# Nanobody designs against a bacterial Nif11 family protein

Target, a Nif11 family protein: MSQVEIERFLGRCITDADFRVRAATSLDSACYGEGFTLSNEEKSFLRQVDYSQFRSLAEALDDSIRRR

Starting nanobody (numbered sequentially along the chain): QVQLVESGGGSVQAGGSLRLSCAASGNIDSPYLAGWFRQAPGKEREGVAALLAYSGIAYYADSVKGRFTVSLDNAKNTVYLQMNSLKPEDTALYYCAALILTSDSSGRRRRLYFYWGQGTQVTVSA

Predicted complex (target, then binder):
Amino acid sequence: MSQVEIERFLGRCITDADFRVRAATSLDSACYGEGFTLSNEEKSFLRQVDYSQFRSLAEALDDSIRRR
Amino acid sequence: QVQLVESGGGSVQAGGSLRLSCAASGNIDSPYLAGWFRQAPGKEREGVAALLAYSGIAYYADSVKGRFTVSLDNAKNTVYLQMNSLKPEDTALYYCAALILTSDSSGRRRRLYFYWGQGTQVTVSA
């Protein structure tokens, strides 16, 4: 199911700040060797994400999670 | 176009409980991620909780773990934040945010976009 893979990608973005930065720079580079099975359509959706807004959400949770 | 509307805020004594709701309406194909932020006056906004809509995996700030629970009712496109054992430091304006796949009016273009609510006030008195 395509939503499962998109959610796995988003979960990685929440918990891994380096991955999140790579995804904002180049989605294909972020996915390479990571075992994601995303279609071209799904990748096009993830490229549309405003990563400045996504970073705002994920960074707040990531910083809190990571500090323990 | 999607709108998020929060409700359930209010005033409560320390130790009390509130349940916030965030109802999404509009041309929604699929929700992917929903979350809650809060901001107290003079402080930076901080994340509270997030939920992956299909897998059900939840993430929480350490300051609320064990007290707050995020959940989603997909049939109603509504995300909830159950807040138990409230403390005065939980006083803040609470915002919901969601990453939602939407279609334009023609159905021709779909986008995965963040939407934000206007916020609902939670006040916890000692």
């Amino acid at each position: 199911m395509s939503q499962v893979e998109i959610e796995r990608f988003l979960g990685r973005c929440i918990t891994d700040a380096d991955f999140r930065v790579r995804a904002a720079t180049s989605l294909d580079s972020a996915c390479y060797g990571e075992g994601f099975t995303l279609s071209n359509e799904e990748k096009s959706f993830l490229r549309q994400v405003d990563y400045s807004q996504f970073r705002s959400l994920a960074e707040a949770l990531d910083d809190s999670i990571r500090r323990r | 176009q999607v709108q998020l509307v929060e409700s359930g805020g209010g005033s409560v004594q320390a130790g009390g409980s509130l349940r916030l709701s965030c109802a999404a309406s509009g041309n929604i194909d699929s929700p992917y991620l929903a979350g809650w932020f809060r901001q107290a006056p003079g402080k930076e906004r901080e994340g509270v909780a997030a939920l992956l809509a299909y897998s059900g995996i939840a993430y929480y700030a350490d300051s609320v773990k064990g007290r707050f629970t995020v959940s989603l009712d997909n049939a109603k496109n509504t995300v909830y934040l159950q807040m138990n054992s409230l403390k005065p430091e939980d006083t803040a304006l609470y915002y919901c945010a969601a990453l939602i796949l939407t279609s334009d009016s023609s159905g021709r273009r779909r986008r995965l976009y963040f939407y934000w609510g206007q916020g609902t006030q939670v006040t916890v008195s000692a």

All structures and outcomes here are computed predictions, with no lab measurement behind them.

## Design 1

The substitutions are Leu33Val, Tyr54Ile and Arg111Gln. Leu33 touches target Ile14 and Phe54, Tyr54 lies against target Gln3 and Val4, and Arg111 grazes target Gln48. With these changes, affinity will probably stay put, so the parent sequence is kept. Val33 shifts to target Leu10, and Gln111 rests on Gln48. Ile54 loses Val4 but keeps its backbone hydrogen bond to target Glu7, which needs no particular side chain.

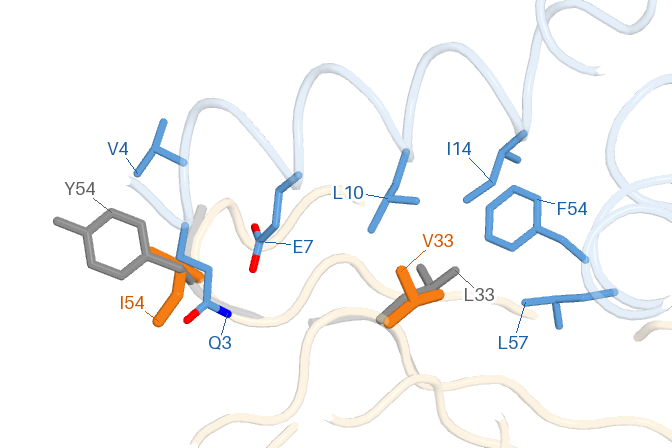
Tyr54Ile and Leu33Val near target Gln3, Glu7, Leu10 and Ile14, with old side chains gray, new ones orange and target residues blue. Only one of the repeated predictions is pictured each time, with dashes for its possible hydrogen bonds; the text goes by what most predictions agree on, which may be fewer bonds.

## Design 2

Tyr32His accompanies Tyr54Phe. Tyr32 covers target Gln3, Ile6 and Leu10, next to Tyr54 on the same helix. For binding, the pair is predicted to be detrimental. Phe54 keeps the old contacts, but the smaller, more polar His32 loses Leu10, and binder Asp62 nears the like-charged target Asp63. Either could contribute.

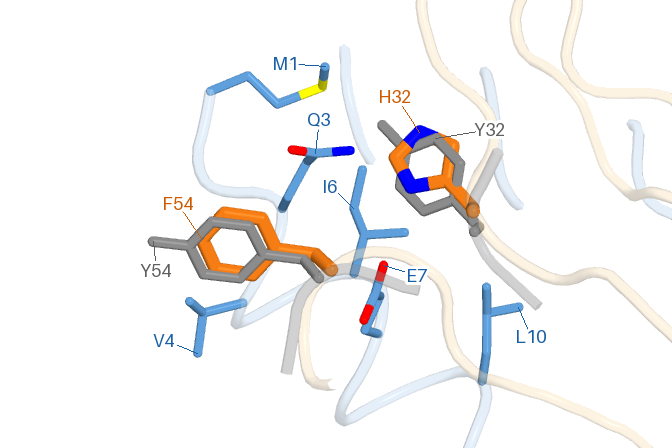
Tyr32His and Tyr54Phe beside target Gln3, Val4, Ile6 and Leu10.

## Design 3

Arg110Lys, Arg111Lys and Leu112Lys alter CDR3. Arg110 forms a salt bridge with target Glu41, Arg111 brushes target Gln48, and Leu112 sits on target Phe45 and Val49. Grafting these onto the parent sequence greatly loosens its predicted grip. No reliable pose emerges. The first two conserve charge, so the likelier culprit is Lys112, which would bring a charge onto a hydrophobic patch.

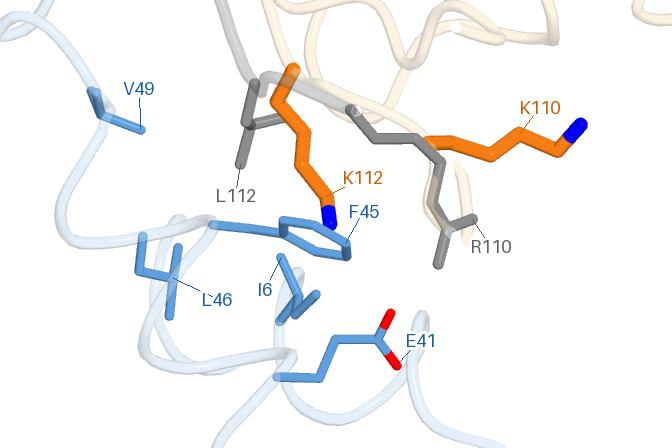
Leu112Lys and Arg110Lys laid onto the parent's pose, near target Glu41, Phe45 and Val49.

## Design 4

Leu52Phe and Leu112Ser replace leucines that touch target Glu7 and the target's Phe45/Val49 patch, respectively. Affinity will probably fall sharply. The binder's placement becomes uncertain. Serine is plausibly too small and polar to cover the patch, and phenylalanine may crowd the helix.

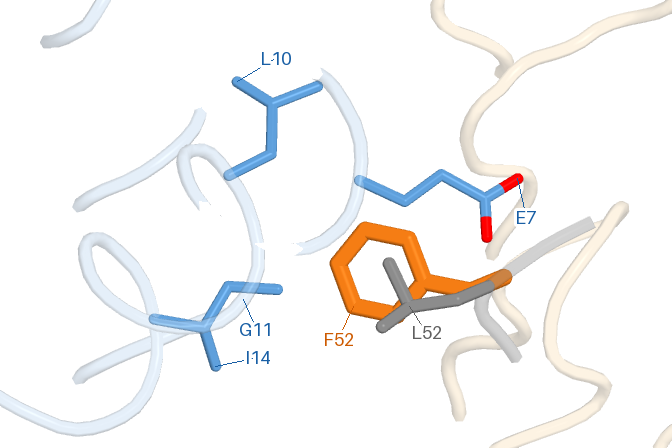
Leu52Phe beside target Glu7, Leu10, Gly11 and Ile14.

## Design 5

Tyr32Glu and Tyr54Arg exchange the rings lying on target Gln3, Val4, Ile6 and Leu10. The combination is predicted to be highly detrimental, and no trustworthy complex forms. Glu32 would put a carboxylate against hydrocarbon and near target Glu7, a likely cost, though Arg54 may share the blame.

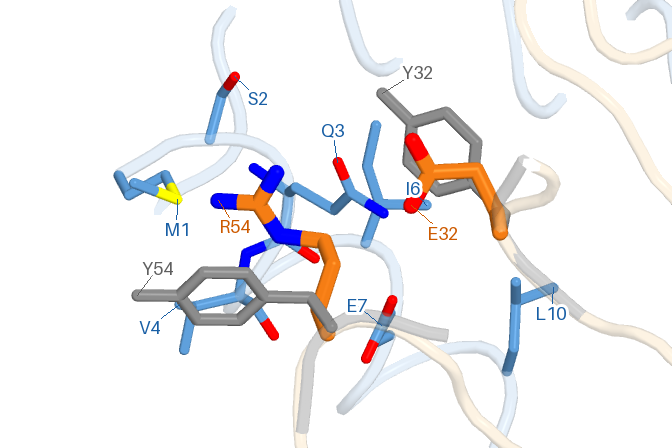
Tyr32Glu and Tyr54Arg laid onto the parent's pose, near target Gln3, Ile6, Glu7 and Leu10.

## Design 6

This design combines Ser30Ile, Tyr54Lys and Ser55Thr. Ser30 skims target Gln3, Tyr54 meets target Gln3 and Val4, and Ser55 hydrogen-bonds to target Glu7. Grafting them on improves the predicted grip, and this becomes the parent sequence.

Ile30 settles on Gln3, Lys54 preserves the tyrosine's contacts, and Thr55 keeps the hydrogen bonds while reaching Val4. Elsewhere, binder Leu112 gains target Leu46 and a backbone hydrogen bond to target Gln48, and binder Trp116 hydrogen-bonds to target Gln53. Added packing with polar bonds intact may explain the gain.

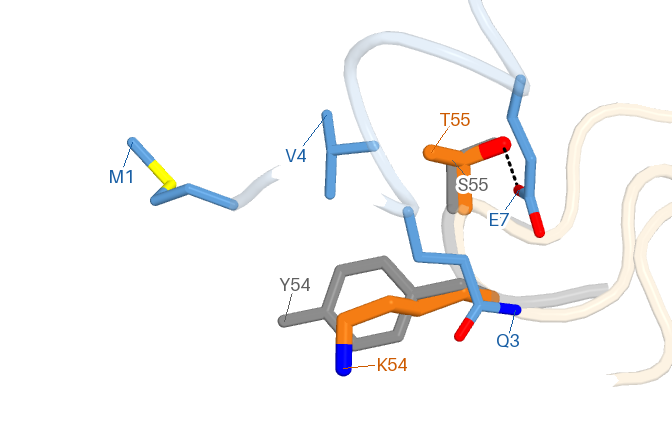
Tyr54Lys and Ser55Thr beside target Gln3, Val4 and Glu7.

## Design 7

Leu33Arg, Ala53Phe and Leu112Gly come together. Leu33 contacts target Ile14 and Phe54, Ala53's backbone bonds to target Glu7, and Leu112 covers target Phe45, Leu46 and Val49. Affinity will probably drop steeply. No dependable pose is found. A buried charge at 33, added bulk at 53 and a cavity at 112 are all plausible causes.

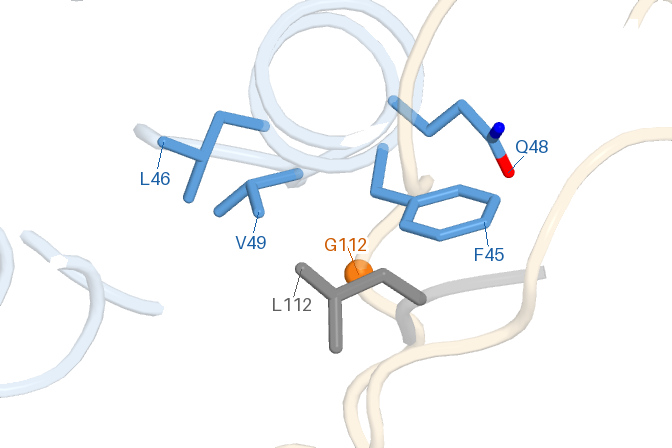
Leu112Gly laid onto the parent's pose, near target Phe45, Leu46 and Val49.

## Design 8

Pro31Ile and Tyr32Phe change CDR1, where Pro31's backbone bonds to target Gln3 and Tyr32 lies on target Gln3, Ile6 and Leu10. The pair is predicted to be beneficial and is carried forward. The contacts stay the same, so they do not explain the gain. Shedding the hydroxyl may suit this hydrophobic spot, or replacing proline may relax the loop.

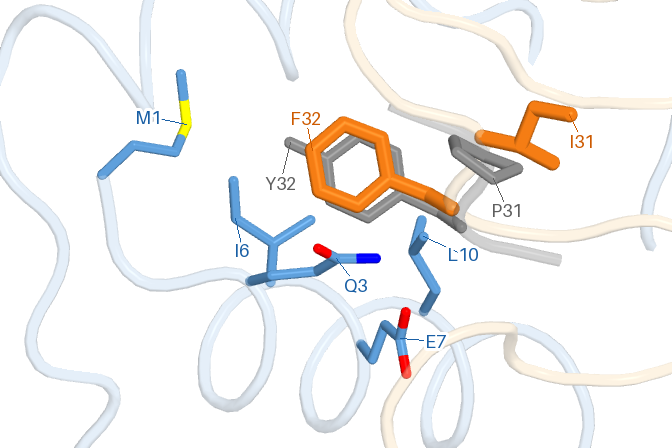
Tyr32Phe and Pro31Ile beside target Gln3, Ile6 and Leu10.

## Design 9

Leu52Val, Leu99Phe and Leu101Asn replace leucines touching, in turn, target Glu7, target Leu10 and Val49, and target Phe45. Grafting them on severely weakens the modelled grip. The complex has no settled arrangement. Phe99 may be too bulky for the middle of the interface, and Asn101 too polar for its aromatic neighbor.

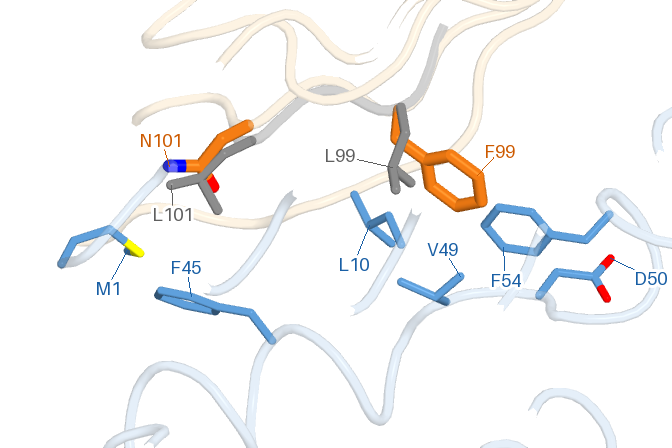
Leu99Phe and Leu101Asn laid onto the parent's pose, near target Leu10, Phe45 and Val49.

## Design 10

Ala53Tyr is paired with Tyr59Leu. Ala53's backbone bonds to target Glu7, while Tyr59 spans target Ile14, Thr15 and Leu61. Affinity will probably decrease greatly. The binder adopts a different pose, with Tyr53 making no lasting contact and Leu59 resting on target Gly11. The original pose may need a small residue at 53, the broad ring at 59, or both.

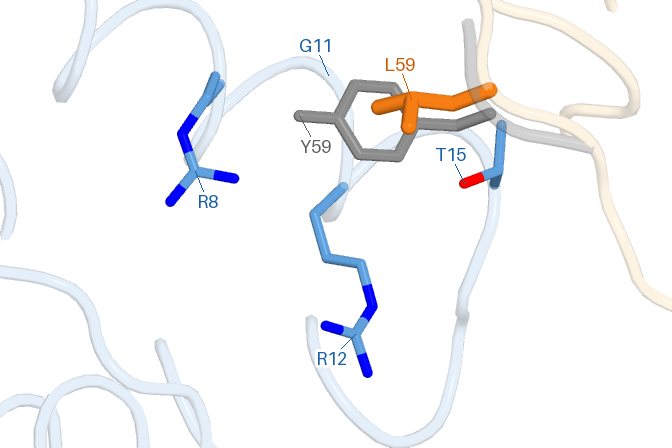
Tyr59Leu near target Gly11 and Thr15, with the old binder laid onto the new pose.

## Design 11

The substitutions are Phe32Tyr, Ala50Gly, Leu52Phe and Tyr59Arg. Phe32 touches target Gln3, Ile6 and Leu10, Ala50 target Leu57, Leu52 target Glu7, and Tyr59 target Ile14, Thr15 and Leu61. The set is predicted to be strongly detrimental.

Tyr32 keeps its contacts and Phe52 adds target Leu10, Gly11 and Ile14, but Gly50 loses Leu57 and Arg59 moves to target Ile65. Binder Leu33 and Leu99 also lose target Phe54 and Val49, respectively. The larger ring at 52 may wedge the surfaces apart.

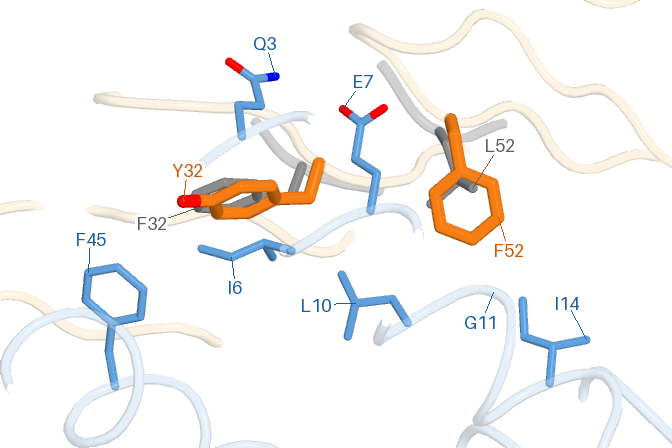
Phe32Tyr and Leu52Phe beside target Ile6, Glu7, Leu10 and Ile14.

## Design 12

Ile30Val, Leu112Met and Phe114Thr are combined. Ile30 meets target Gln3, Leu112 the target's Phe45 patch, and Phe114 target Val49, Gln53 and Phe54. Grafting them on leaves the predicted grip about unchanged, and the parent sequence stays.

Val30 and Met112 retain the old contacts, suggesting that 112 accepts another sizeable hydrophobic residue. Thr114 gives up Val49 and Phe54 but hydrogen-bonds to Gln53, which may compensate, as may new contacts from binder Phe32 and Leu101 to target Met1.

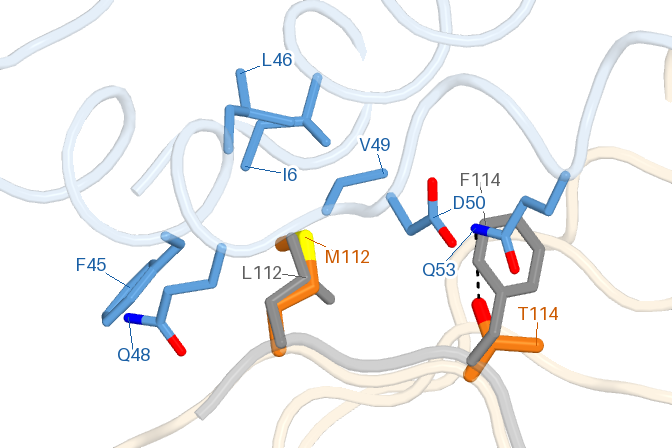
Leu112Met and Phe114Thr near target Phe45, Leu46, Val49 and Gln53.

## Design 13

Ile30Leu, Leu52Met and Phe114Met alter residues touching target Gln3, target Glu7, and target Val49, Gln53 and Phe54, respectively. Affinity will probably decrease. Met52 reaches target Leu10, but Leu30 and Met114 only graze the surface, and binder Ala50, Tyr59 and Leu99 each lose a contact. Unlike threonine, Met114 offers no hydrogen bond to offset the missing ring, which may matter.

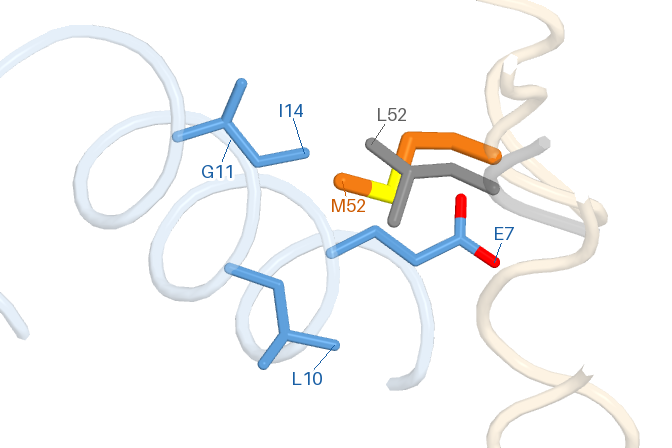
Leu52Met beside target Glu7, Leu10, Gly11 and Ile14.

## Design 14

Gly56Arg, Thr102Ala, Tyr113Gln and Phe114Trp are introduced. Gly56 and Thr102 have no stable target contact, Tyr113 touches target Gln48, and Phe114 lies on target Val49, Gln53 and Phe54. The set is predicted to be beneficial and becomes the parent sequence.

Arg56, Ala102 and Gln113 make no lasting contact. Trp114 packs against target Asp50, Gln53 and Phe54 and hydrogen-bonds to the Asp50 backbone. An indole offers both a wide ring and an NH donor, making it the likeliest contributor, though it is not tested alone.

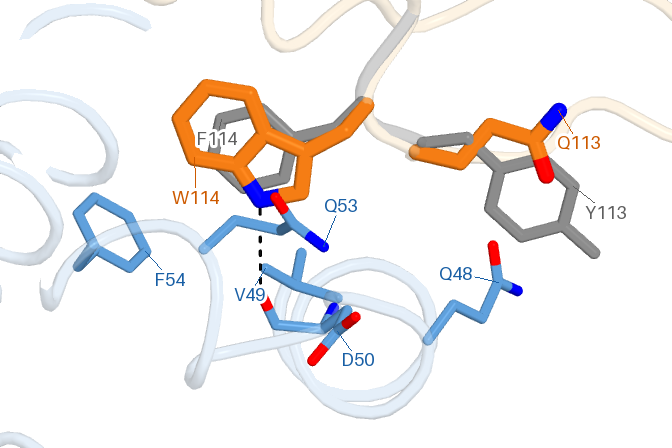
Phe114Trp and Tyr113Gln near target Gln48, Asp50, Gln53 and Phe54.

## Design 15

Lys54His and Tyr59Thr change CDR2, where Lys54 touches target Gln3 and Val4, and Tyr59 target Ile14, Thr15 and Leu61. Grafting them on loosens the predicted grip. His54 loses Val4, Thr59 retains only Leu61, and binder Ile31 loses its bond to Gln3. Threonine is probably too short to span the tyrosine's site.

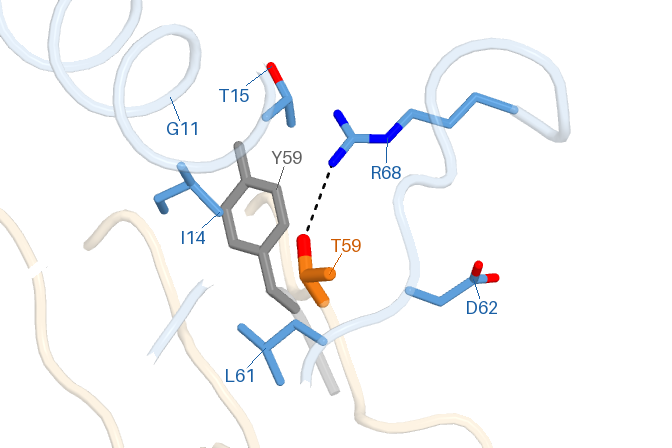
Tyr59Thr near target Ile14, Thr15 and Leu61.

## Design 16

The substitutions are Ala53Gly, Lys54Glu, Arg109Thr and Arg110Glu. The backbones of Ala53 and Lys54 bond to target Glu7, Arg109 has no regular partner, and Arg110 pairs with target Glu41. Affinity will probably decline. The Glu7 bonds survive, but Glu54 loses target Val4, and binder Ile31 loses its bond to target Gln3. Glu110 now faces Glu41, so repulsion likely replaces the salt bridge.

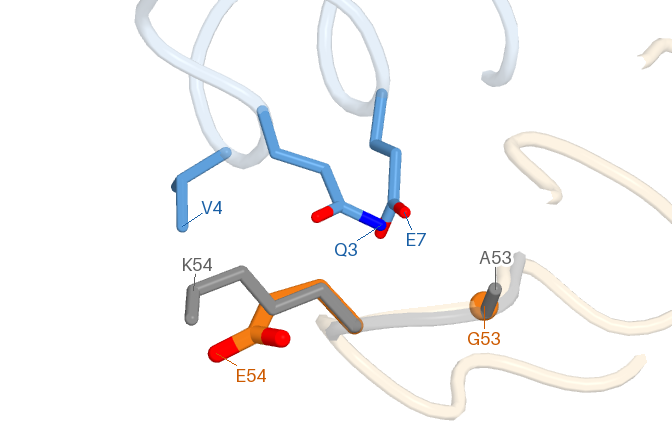
Lys54Glu and Ala53Gly beside target Gln3, Val4 and Glu7.

## Design 17

Tyr59Ile, Leu112His and Trp114Pro replace the residues covering target Ile14, Phe45 and Phe54, respectively, and their neighbors. The trio is predicted to be severely detrimental. No credible pose results. Two aromatic rings disappear, His112 brings polarity to a hydrophobic patch, and proline may distort CDR3.

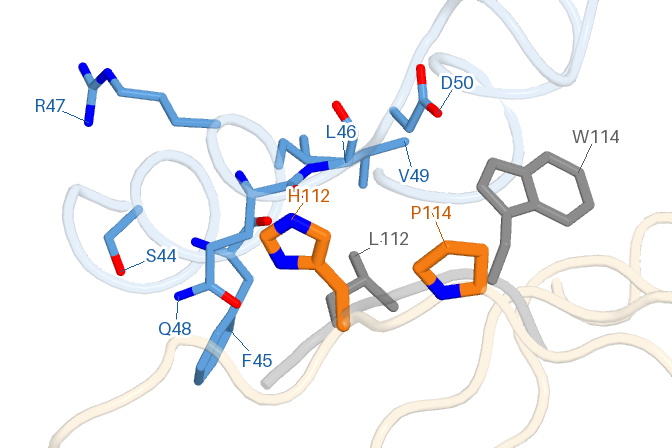
Leu112His and Trp114Pro laid onto the parent's pose, near target Phe45, Leu46, Val49 and Asp50.

## Design 18

Phe32Asp, Thr55Lys, Tyr59Gln and Leu99Val are combined. Phe32 and Leu99 both touch target Leu10, Thr55 hydrogen-bonds to target Glu7, and Tyr59 covers target Ile14, Thr15 and Leu61. Grafting them on greatly loosens the predicted grip. The binder cannot be placed reliably, probably because several hydrophobic contacts shrink or turn polar while Thr55's hydroxyl is lost.

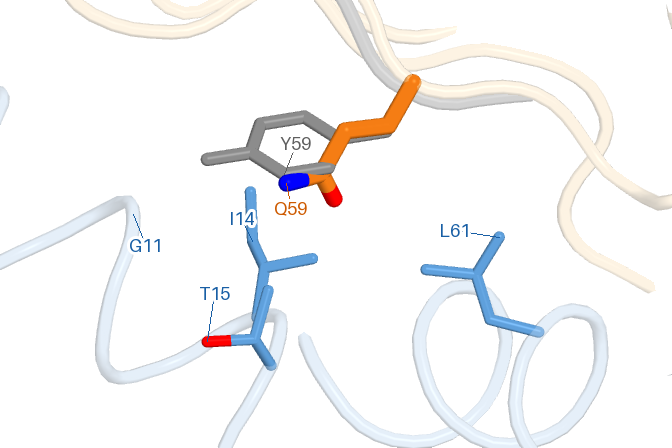
Tyr59Gln laid onto the parent's pose, near target Ile14, Thr15 and Leu61.

## Design 19

Ala53Lys accompanies Trp114Tyr. Ala53's backbone bonds to target Glu7, and Trp114 engages target Asp50, Gln53 and Phe54. Affinity will probably decrease. Lys53 keeps the backbone bond but forms no salt bridge. Tyr114 loses Asp50, and binder Leu33 loses target Phe54. The missing indole hydrogen bond is a plausible cause.

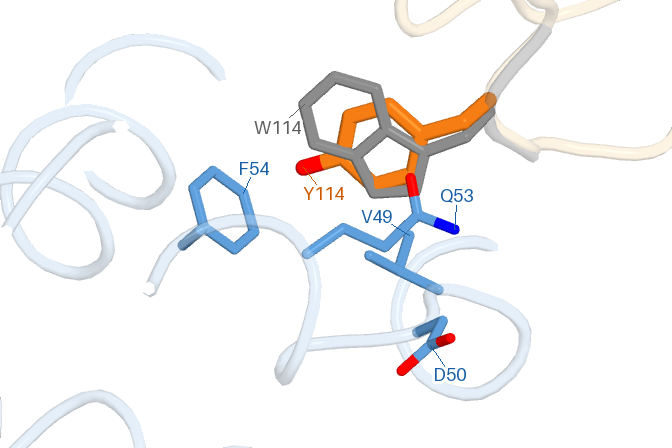
Trp114Tyr near target Val49, Asp50, Gln53 and Phe54.

## What the predictions favor

The best overall is design 14, which also carries the substitutions from designs 6 and 8. It is predicted to bind far better than the starting nanobody, with a confidently modelled interface.

Final sequence: QVQLVESGGGSVQAGGSLRLSCAASGNIDIIFLAGWFRQAPGKEREGVAALLAKTRIAYYADSVKGRFTVSLDNAKNTVYLQMNSLKPEDTALYYCAALILASDSSGRRRRLQWYWGQGTQVTVSA

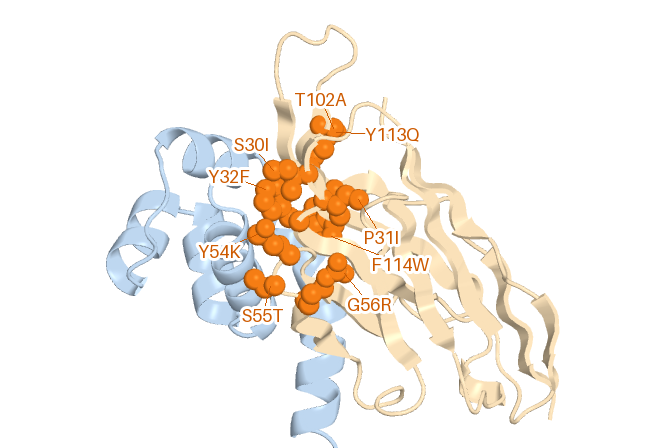
The final complex, with the target pale blue, the binder pale orange and side chains that differ from the start as orange spheres.

The predictions favor hydrophobic coverage held in place by polar bonds, although substitutions always come in groups, so individual preferences are inferred. Along the target's first helix, binder Phe32 covers Ile6 and Leu10, the backbone of binder residues 53 to 55 bonds to Glu7, and binder Thr55 adds a hydroxyl. Binder Tyr59 spans target Ile14, Thr15 and Leu61. Every design replacing Tyr59, Leu52 or Ala53 fares worse.

In CDR3, the predictions favor leucines at 99 and 101, and leucine or methionine at 112, against the target's hydrophobic surface around Phe45 and Val49. Arg110 suits target Glu41, and Trp114 combines packing on target Phe54 with a hydrogen bond to the target's Asp50 backbone. The changes to avoid are charged or polar residues at binder positions 32 and 112, extra bulk at 52 and 53, and an acid facing target Glu41.